# Editing a minibinder against an Aureimonas DUF3253 protein

The target is a DUF3253 domain-containing protein from Aureimonas.

Target sequence: MSKDIRDRIISMVEERAERPVDPAEIARSLVGSDEKQWRLLMTPIRREAIKLAEKGRVVLLRKGRQIDPADLRGVYRISSAAAAGAGKSASVLPVNQ

Starting binder: SIKKIIKYLKKYYKYIDKPKSKKGKRIRKRVVELMAEEDPDIPPDEEFEDWEPEDFLGYVLQWLGIDVAPYSAEEYYELLLNQ

Co-folded model of the target and the binder:
């Protein structure tokens, strides 16, 4: 399960290029749309996302900005490390800039 | 249950200006306990001890699958009232 979660995080951030991924999208991609099923993955996904960010495989975004995974709190999104370094997506907000 | 979690989130919001009050901490602990009934991987409430209320609210709402951004306290409260 941990490997499946890590692999899905990486594949989804790579598919999205510069668009950040909501952890719930990862959960639904793994087990489907039943809330009782995918909600159980939200904590494991957060844990694996932190580990991947510590290794530099992904970046964690809070309020559209990359943050240190040790300081992750509240709502977050996940982006690829390559997109964060090469792309520009200056801020990640629900509304258009 | 989700309804009970939302009920306690509404109570916790009242202490957003008093993040370290005994009552606020007690309500937060109850929310964490309710989440842990459904998900044994939920961190203990001590993990959230120094989190600002907005961060705790956002964490729980995102865990519930409610579509949230890093909202202001007022925006979180409006969202909670509509649940």
């Amino acid at each position: 399960m941990s490997k499946d979660i890590r692999d899905r995080i990486i594949s989804m951030v790579e598919e999205r290029a510069e668009r950040p991924v909501d952890p719930a999208e990862i959960a639904r991609s793994l087990v489907g749309s039943d809330e009782k099923q995918w909600r159980l993955l939200m904590t494991p996904i957060r844990r694996e996302a932190i580990k991947l960010a510590e290794k530099g495989r992904v970046v964690l975004l809070r309020k559209g900005r990359q943050i240190d995974p040790a300081d992750l709190r509240g709502v977050y999104r996940i982006s690829s490390a390559a997109a964060a370094g090469a792309g520009k997506s200056a801020s990640v907000l629900p509304v258009n800039q | 249950s989700i309804k009970k979690i939302i009920k306690y989130l509404k109570k916790y919001y009242k202490y957003i200006d008093k993040p370290k009050s005994k009552k606020g901490k007690r309500i937060r602990k109850r929310v964490v306990e309710l989440m842990a009934e459904e998900d044994p991987d939920i961190p203990p409430d001590e993990e959230f001890e120094d989190w600002e209320p907005e961060d705790f609210l956002g964490y729980v709402l995102q865990w519930l699958g409610i579509d949230v951004a890093p909202y202001s306290a007022e925006e979180y409260y409006e969202l909670l009232l509509n649940q």

Every structure and binding outcome here was computed, and none was measured.

## Around target Arg73, Gly74 and Val75

The first edit, Ala69Gln, replaced a binder loop residue that only grazed target Val75. In complex with the target, it was predicted to be affinity-neutral. Glutamine also brushed target Arg77, apparently too lightly to matter. The starting design remained the baseline, meaning the best design so far, which only an improved variant could replace.

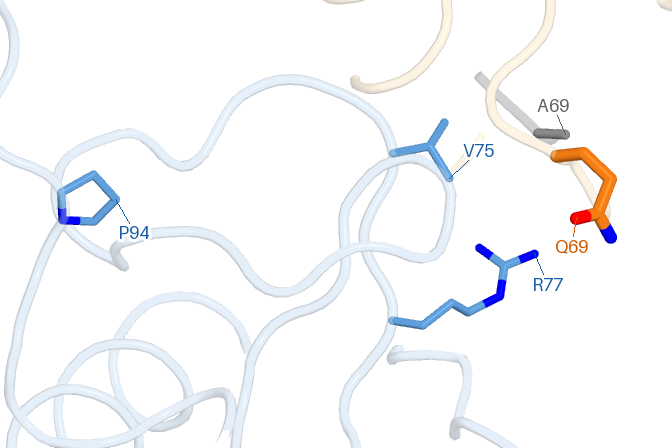
Ala69Gln beside target Val75, Arg77 and Pro94, with the old side chain gray, the new one orange and target residues blue. The close-ups each come from a single predicted structure, whose polar contacts are dashed; only those that persist from model to model count as bonds in the text.

Gly58Ile added a side chain in the binder's fourth helix, where glycine lightly touched target Gly74 and Val75. Benchmarked against the baseline, it ranked far lower for predicted binding. No reliable complex emerged. Glycine lets a helix approach its partner closely, and branched isoleucine probably did not fit.

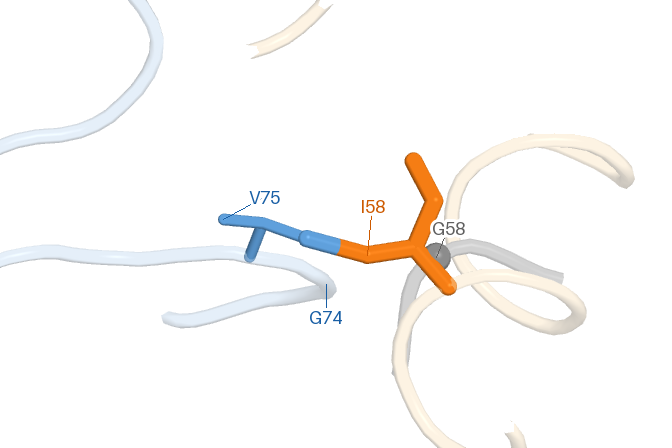
Gly58Ile with target Gly74 and Val75.

Asp50Glu lengthened a binder loop residue that made a salt bridge and a backbone hydrogen bond with target Arg73. The modelled result was a roughly equivalent binder. The backbone bond survived while the salt bridge disappeared, suggesting that this charge pair contributed little.

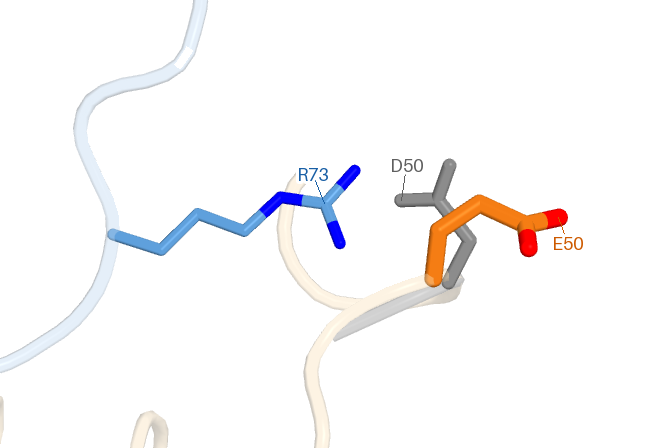
Asp50Glu with target Arg73.

Ala69Phe put an aromatic ring in place of the alanine skimming target Val75. Its predicted affinity came out about even with the baseline's. The ring scarcely met target Arg77, so it probably buried little surface. Elsewhere, binder Glu54 gained a salt bridge with target Lys63, to no evident benefit.

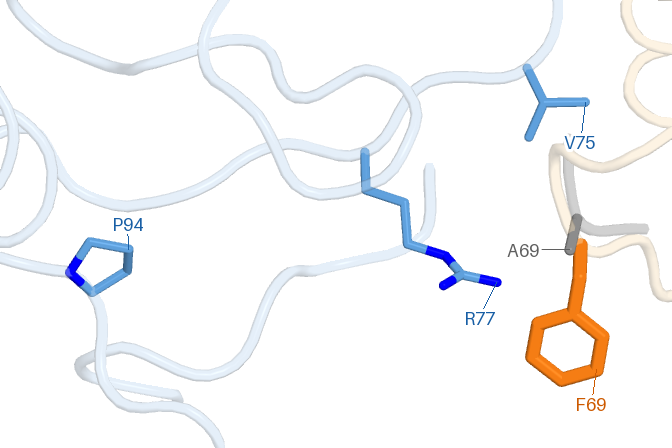
Ala69Phe with target Val75, Arg77 and Pro94.

Tyr76Arg changed a residue in the binder's fifth helix that had marginal contact with target Val75. Computed affinity seemed much the same. Arginine packed against Val75, binder Ala69 settled against target Arg77, and binder Glu54 again paired with target Lys63. Additional contacts evidently need not improve a design.

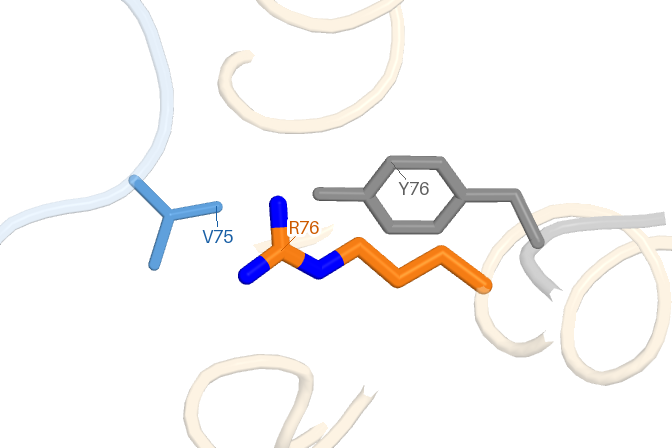
Tyr76Arg with target Val75.

Ala69Arg brought a positive charge to the alanine's position next to target Val75. Predicted binding was essentially unaffected. Arginine only brushed target Arg77, and the bridge from binder Glu54 to target Lys63 reappeared. With amide, aromatic and charged side chains all tolerated, position 69 likely lay at the rim of the interface.

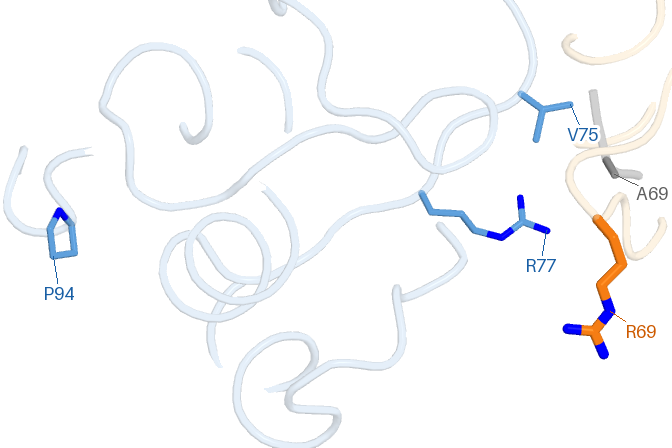
Ala69Arg with target Val75, Arg77 and Pro94.

Trp51His shrank a binder loop ring that rested on target Arg73. It was predicted to enhance affinity and became the baseline. Histidine still packed on Arg73, binder Asp50 lost its salt bridge to that arginine, and binder Glu54 gained one with target Lys63. Since neutral variants had also formed the latter, it was an unlikely explanation by itself. The smaller, more polar ring may simply have suited this charged surface better.

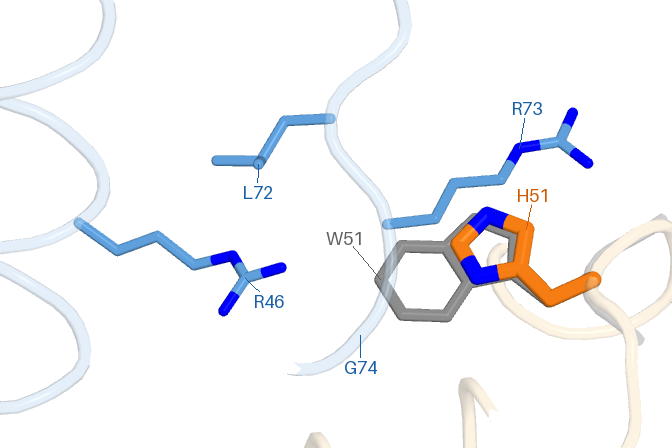
Trp51His with target Arg46, Leu72, Arg73 and Gly74.

## Near target Leu40 and Thr43

Asp39Leu replaced a binder loop residue that hydrogen-bonded to target Thr43 and lay against target Leu40. It ranked far below the baseline for predicted binding. The complex could not be modelled with confidence. Leucine is close to aspartate in size but lacks its charge and hydrogen-bonding ability, either of which may have mattered.

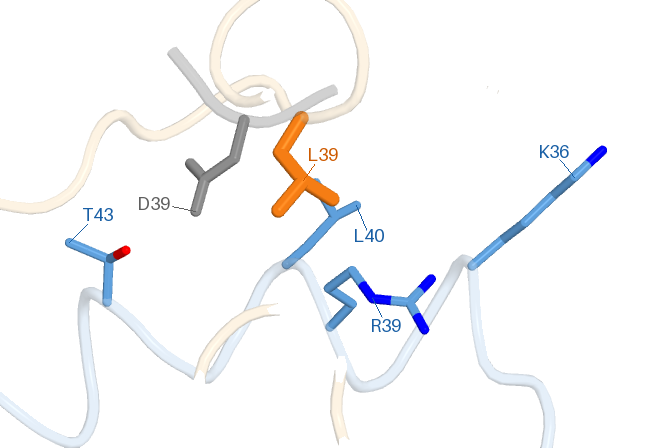
Asp39Leu laid onto the earlier design's pose, with target Lys36, Arg39, Leu40 and Thr43.

Asp39Ile exchanged the same partner of target Thr43 and Leu40 for a side chain that branches nearer the backbone. This made a much poorer binder in the predictions. Again there was no dependable pose, which pointed to the loss of aspartate more than to the shape of its replacement.

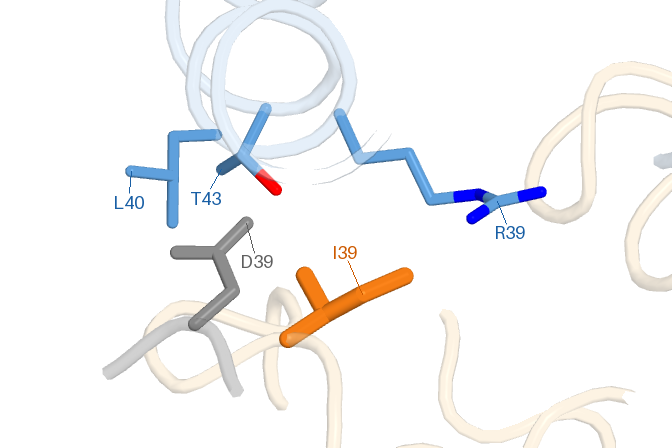
Asp39Ile with target Arg39, Leu40 and Thr43.

## Beside target Arg62 and Lys63

Tyr71Gln altered a binder loop residue with no consistent target contact. Its computed affinity came out level with the baseline's. Glutamine found no lasting partner either, so this position probably contributed little to recognition.

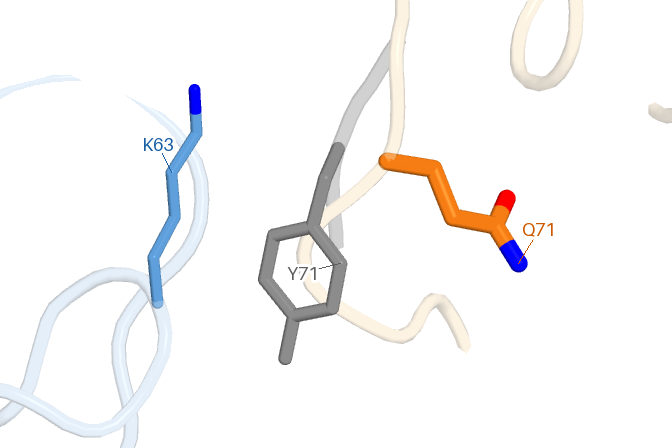
Tyr71Gln with target Lys63.

Asp55Leu removed a charge from the binder's fourth helix, where aspartate formed a salt bridge with target Arg62 and packed on target Arg73 and Gly74. Predicted affinity appeared lower than the baseline's. Leucine kept the packing but could not pair with Arg62, the likely cost. The return of binder Asp50's bridge to target Arg73 did not compensate, so salt bridges here seemed to differ in worth.

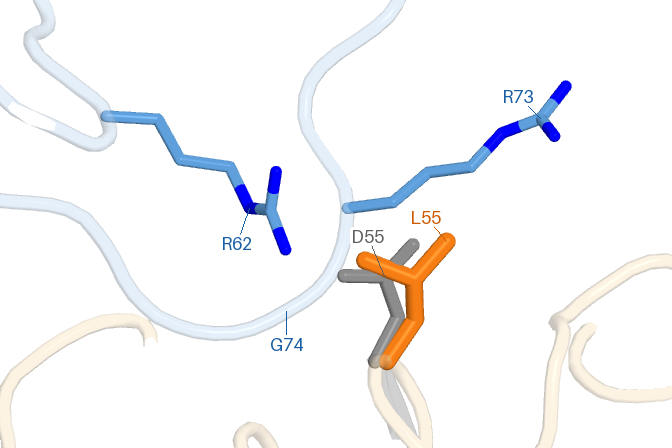
Asp55Leu with target Arg62, Arg73 and Gly74.

## The binder loop facing target Thr43 and Pro44

Asp41Asn neutralized a binder loop residue that sat against target Thr43. Predicted binding was enhanced, and the edit joined His51 in the baseline. Asparagine kept that contact, reached target Pro44 and hydrogen-bonded to the backbone of target Leu40. An amide can donate such a bond whereas a carboxylate cannot, which may explain the gain. Meanwhile, binder Tyr59 replaced binder Asp39 as the hydrogen-bond partner of target Thr43, and binder Asp50 regained its bridge to target Arg73.

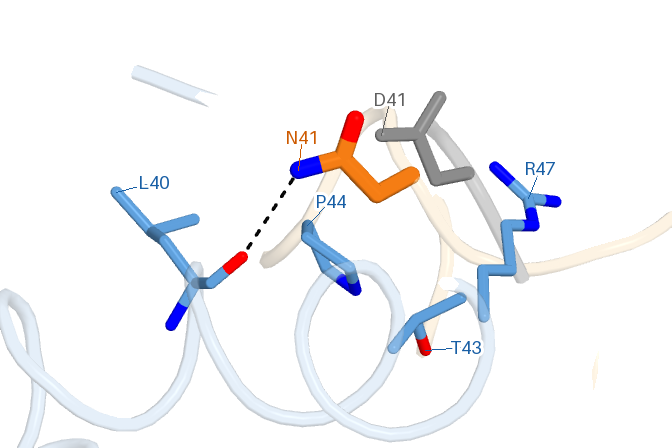
Asp41Asn with target Leu40, Thr43, Pro44 and Arg47.

Asn41Glu put a longer, acidic side chain where the amide had met target Leu40, Thr43 and Pro44. The change was computed to reduce affinity. Glutamate stayed on Thr43 and formed a salt bridge with target Arg47, but gave up the other two contacts. The hydrogen bond to Thr43 passed from binder Tyr59 back to Asp39. As both acids trailed asparagine, this spot seemed to prefer a neutral amide, even with an arginine in reach.

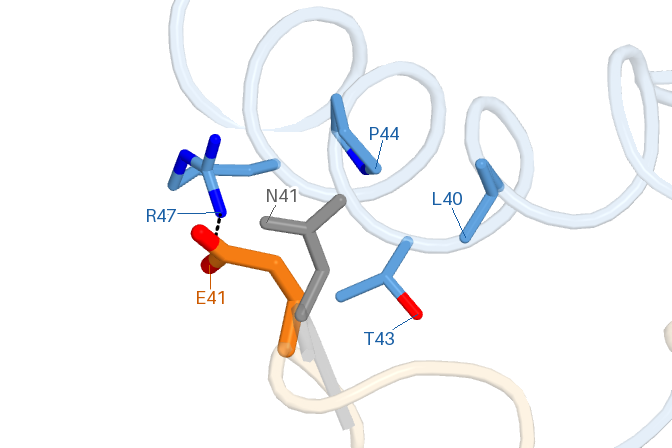
Asn41Glu with target Leu40, Thr43, Pro44 and Arg47.

Ile42Phe enlarged the next residue in the binder loop, which only just reached target Thr43. It ranked above the baseline for predicted binding and was carried forward. Phenylalanine touched Thr43 just as lightly, but binder Trp63 gained a hydrogen bond to the backbone of target Arg39. Binder Asp39 again took over from Tyr59 at Thr43, and binder Asn41 let go of target Leu40 and Pro44. The ring may have acted indirectly by reseating the loop, though the contacts left the cause unclear.

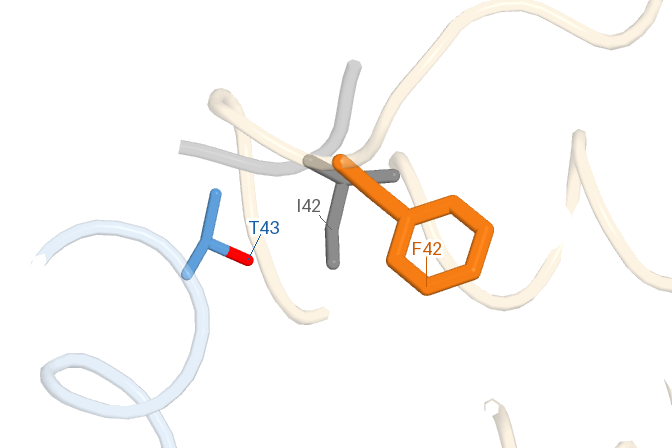
Ile42Phe with target Thr43.

## Target Val75, Arg73 and their surroundings

Tyr76Arg was tried on this newer baseline, where the binder's tyrosine still skimmed target Val75. It again gave a comparable binder in the predictions. Arginine packed on Val75, and binder Gln62 on the target's own Tyr76. However, binder Val68 lost its backbone hydrogen bond to target Arg77, and binder Pro70 left target Lys63. Gains and losses may have cancelled.

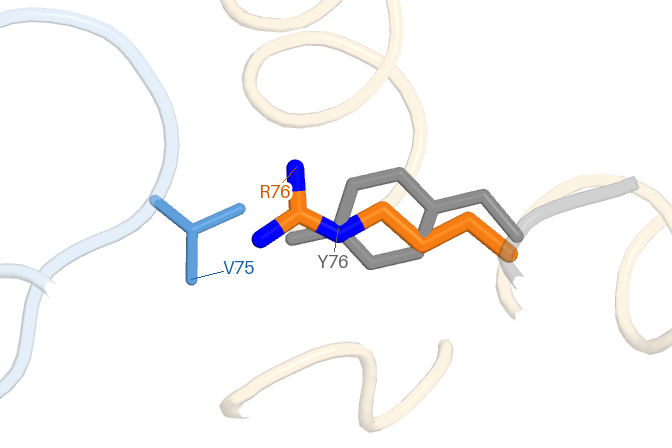
Tyr76Arg with target Val75.

Gly58Ser placed a small polar side chain on the binder helix where glycine grazed target Val75. Its predicted affinity came out far behind the baseline's. No trustworthy pose was found. With serine faring like isoleucine, the likeliest reading was that there was hardly room for any side chain.

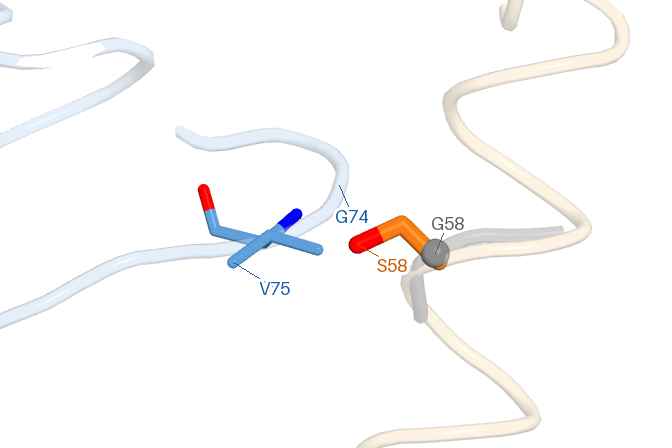
Gly58Ser laid onto the earlier design's pose, with target Gly74 and Val75.

Glu49Asp shortened an acidic residue in the binder's third helix that had no regular contact with the target. Modelled affinity seemed about the same. Aspartate also stayed clear of the target and preserved the charge, presumably leaving the interface undisturbed.

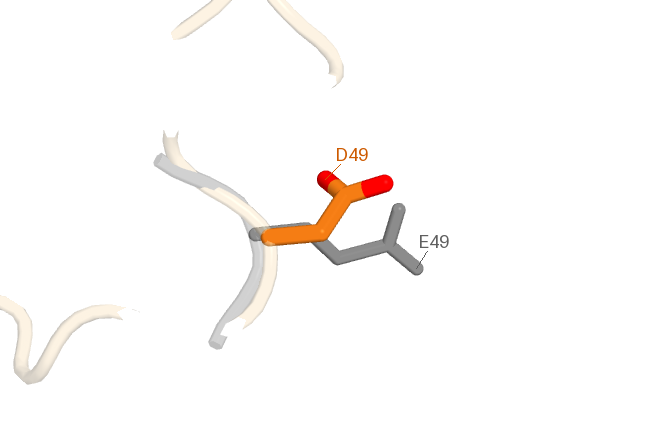
Glu49Asp, with no target residue close enough to be drawn.

His51Trp restored the binder's original ring where histidine lay against target Arg73. Predicted binding was greatly diminished. The complex no longer had a convincing pose, although the starting design had docked with tryptophan here. The preference for histidine may have grown with Asn41 and Phe42 present, a reminder that an edit's effect can depend on the surrounding sequence.

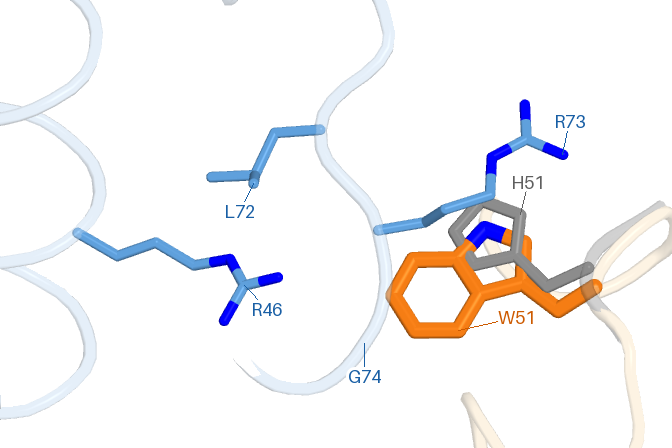
His51Trp laid onto the earlier design's pose, with target Arg46, Leu72, Arg73 and Gly74.

## At target Arg39 and Thr43

Asp39Ala trimmed the binder side chain that hydrogen-bonded to target Thr43. It was predicted to be strongly affinity-reducing. Alanine packed on target Leu40, binder Ile2 met target Arg39, and binder Phe42 gained packing on target Pro44 and a backbone hydrogen bond to Thr43. Binder Asn41 left Thr43, and binder Trp63 lost its bond to the target Arg39 backbone.

Small and large nonpolar replacements had thus all fared badly. Yet Asp41Asn had improved the design while Asp39's hydrogen bond was absent, so the aspartate's charge or its influence on loop shape may also have counted.

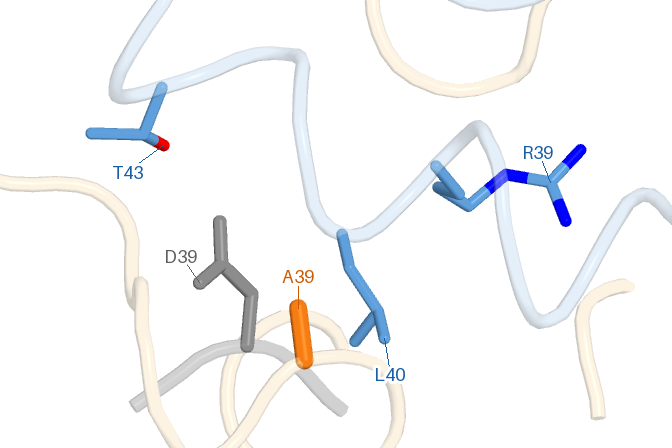
Asp39Ala with target Arg39, Leu40 and Thr43.

## What the target asks of a binder

The best design was Asp41Asn/Ile42Phe/Trp51His. It had a confidently modelled interface and ranked far above the starting design for predicted binding.

Final binder: SIKKIIKYLKKYYKYIDKPKSKKGKRIRKRVVELMAEEDPNFPPDEEFEDHEPEDFLGYVLQWLGIDVAPYSAEEYYELLLNQ

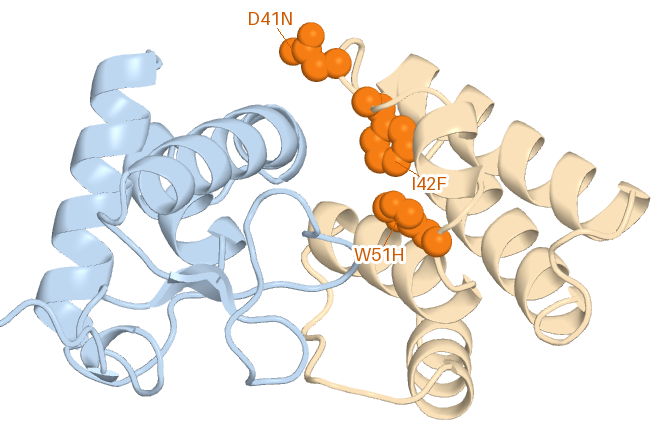
The final complex, with the target pale blue, the binder pale orange and side chains that differ from the start as orange spheres.

In the binder loop facing target Thr43, the predictions favor aspartate at 39, asparagine over either acid at 41, and phenylalanine over isoleucine at 42. Across the interface they favor histidine over tryptophan at 51 against target Arg73, an acid at 55 to pair with target Arg62, and glycine at 58 beside target Val75.

Much of the remaining modelled interface came from residues that were never edited, so their preferences are untested. In the binder's fourth helix, Glu54 paired with target Lys63, Tyr59 lay on target Arg46, and Gln62 met target Pro23, Val75 and the Tyr76 backbone. Binder Trp63 covered target Arg39 and Met42, with binder Leu64 also bonding to that arginine. In the following loop, Val68 engaged target Val75 and Arg77, and Pro70 rested on target Lys63.

Binder positions 49, 50, 69, 71 and 76 accepted the replacements tried without a clear gain. The predictions argue against nonpolar residues at 39 or 55, a side chain at 58 and a bulky indole at 51. They also caution against adding a salt bridge merely because this arginine-rich surface offers a partner.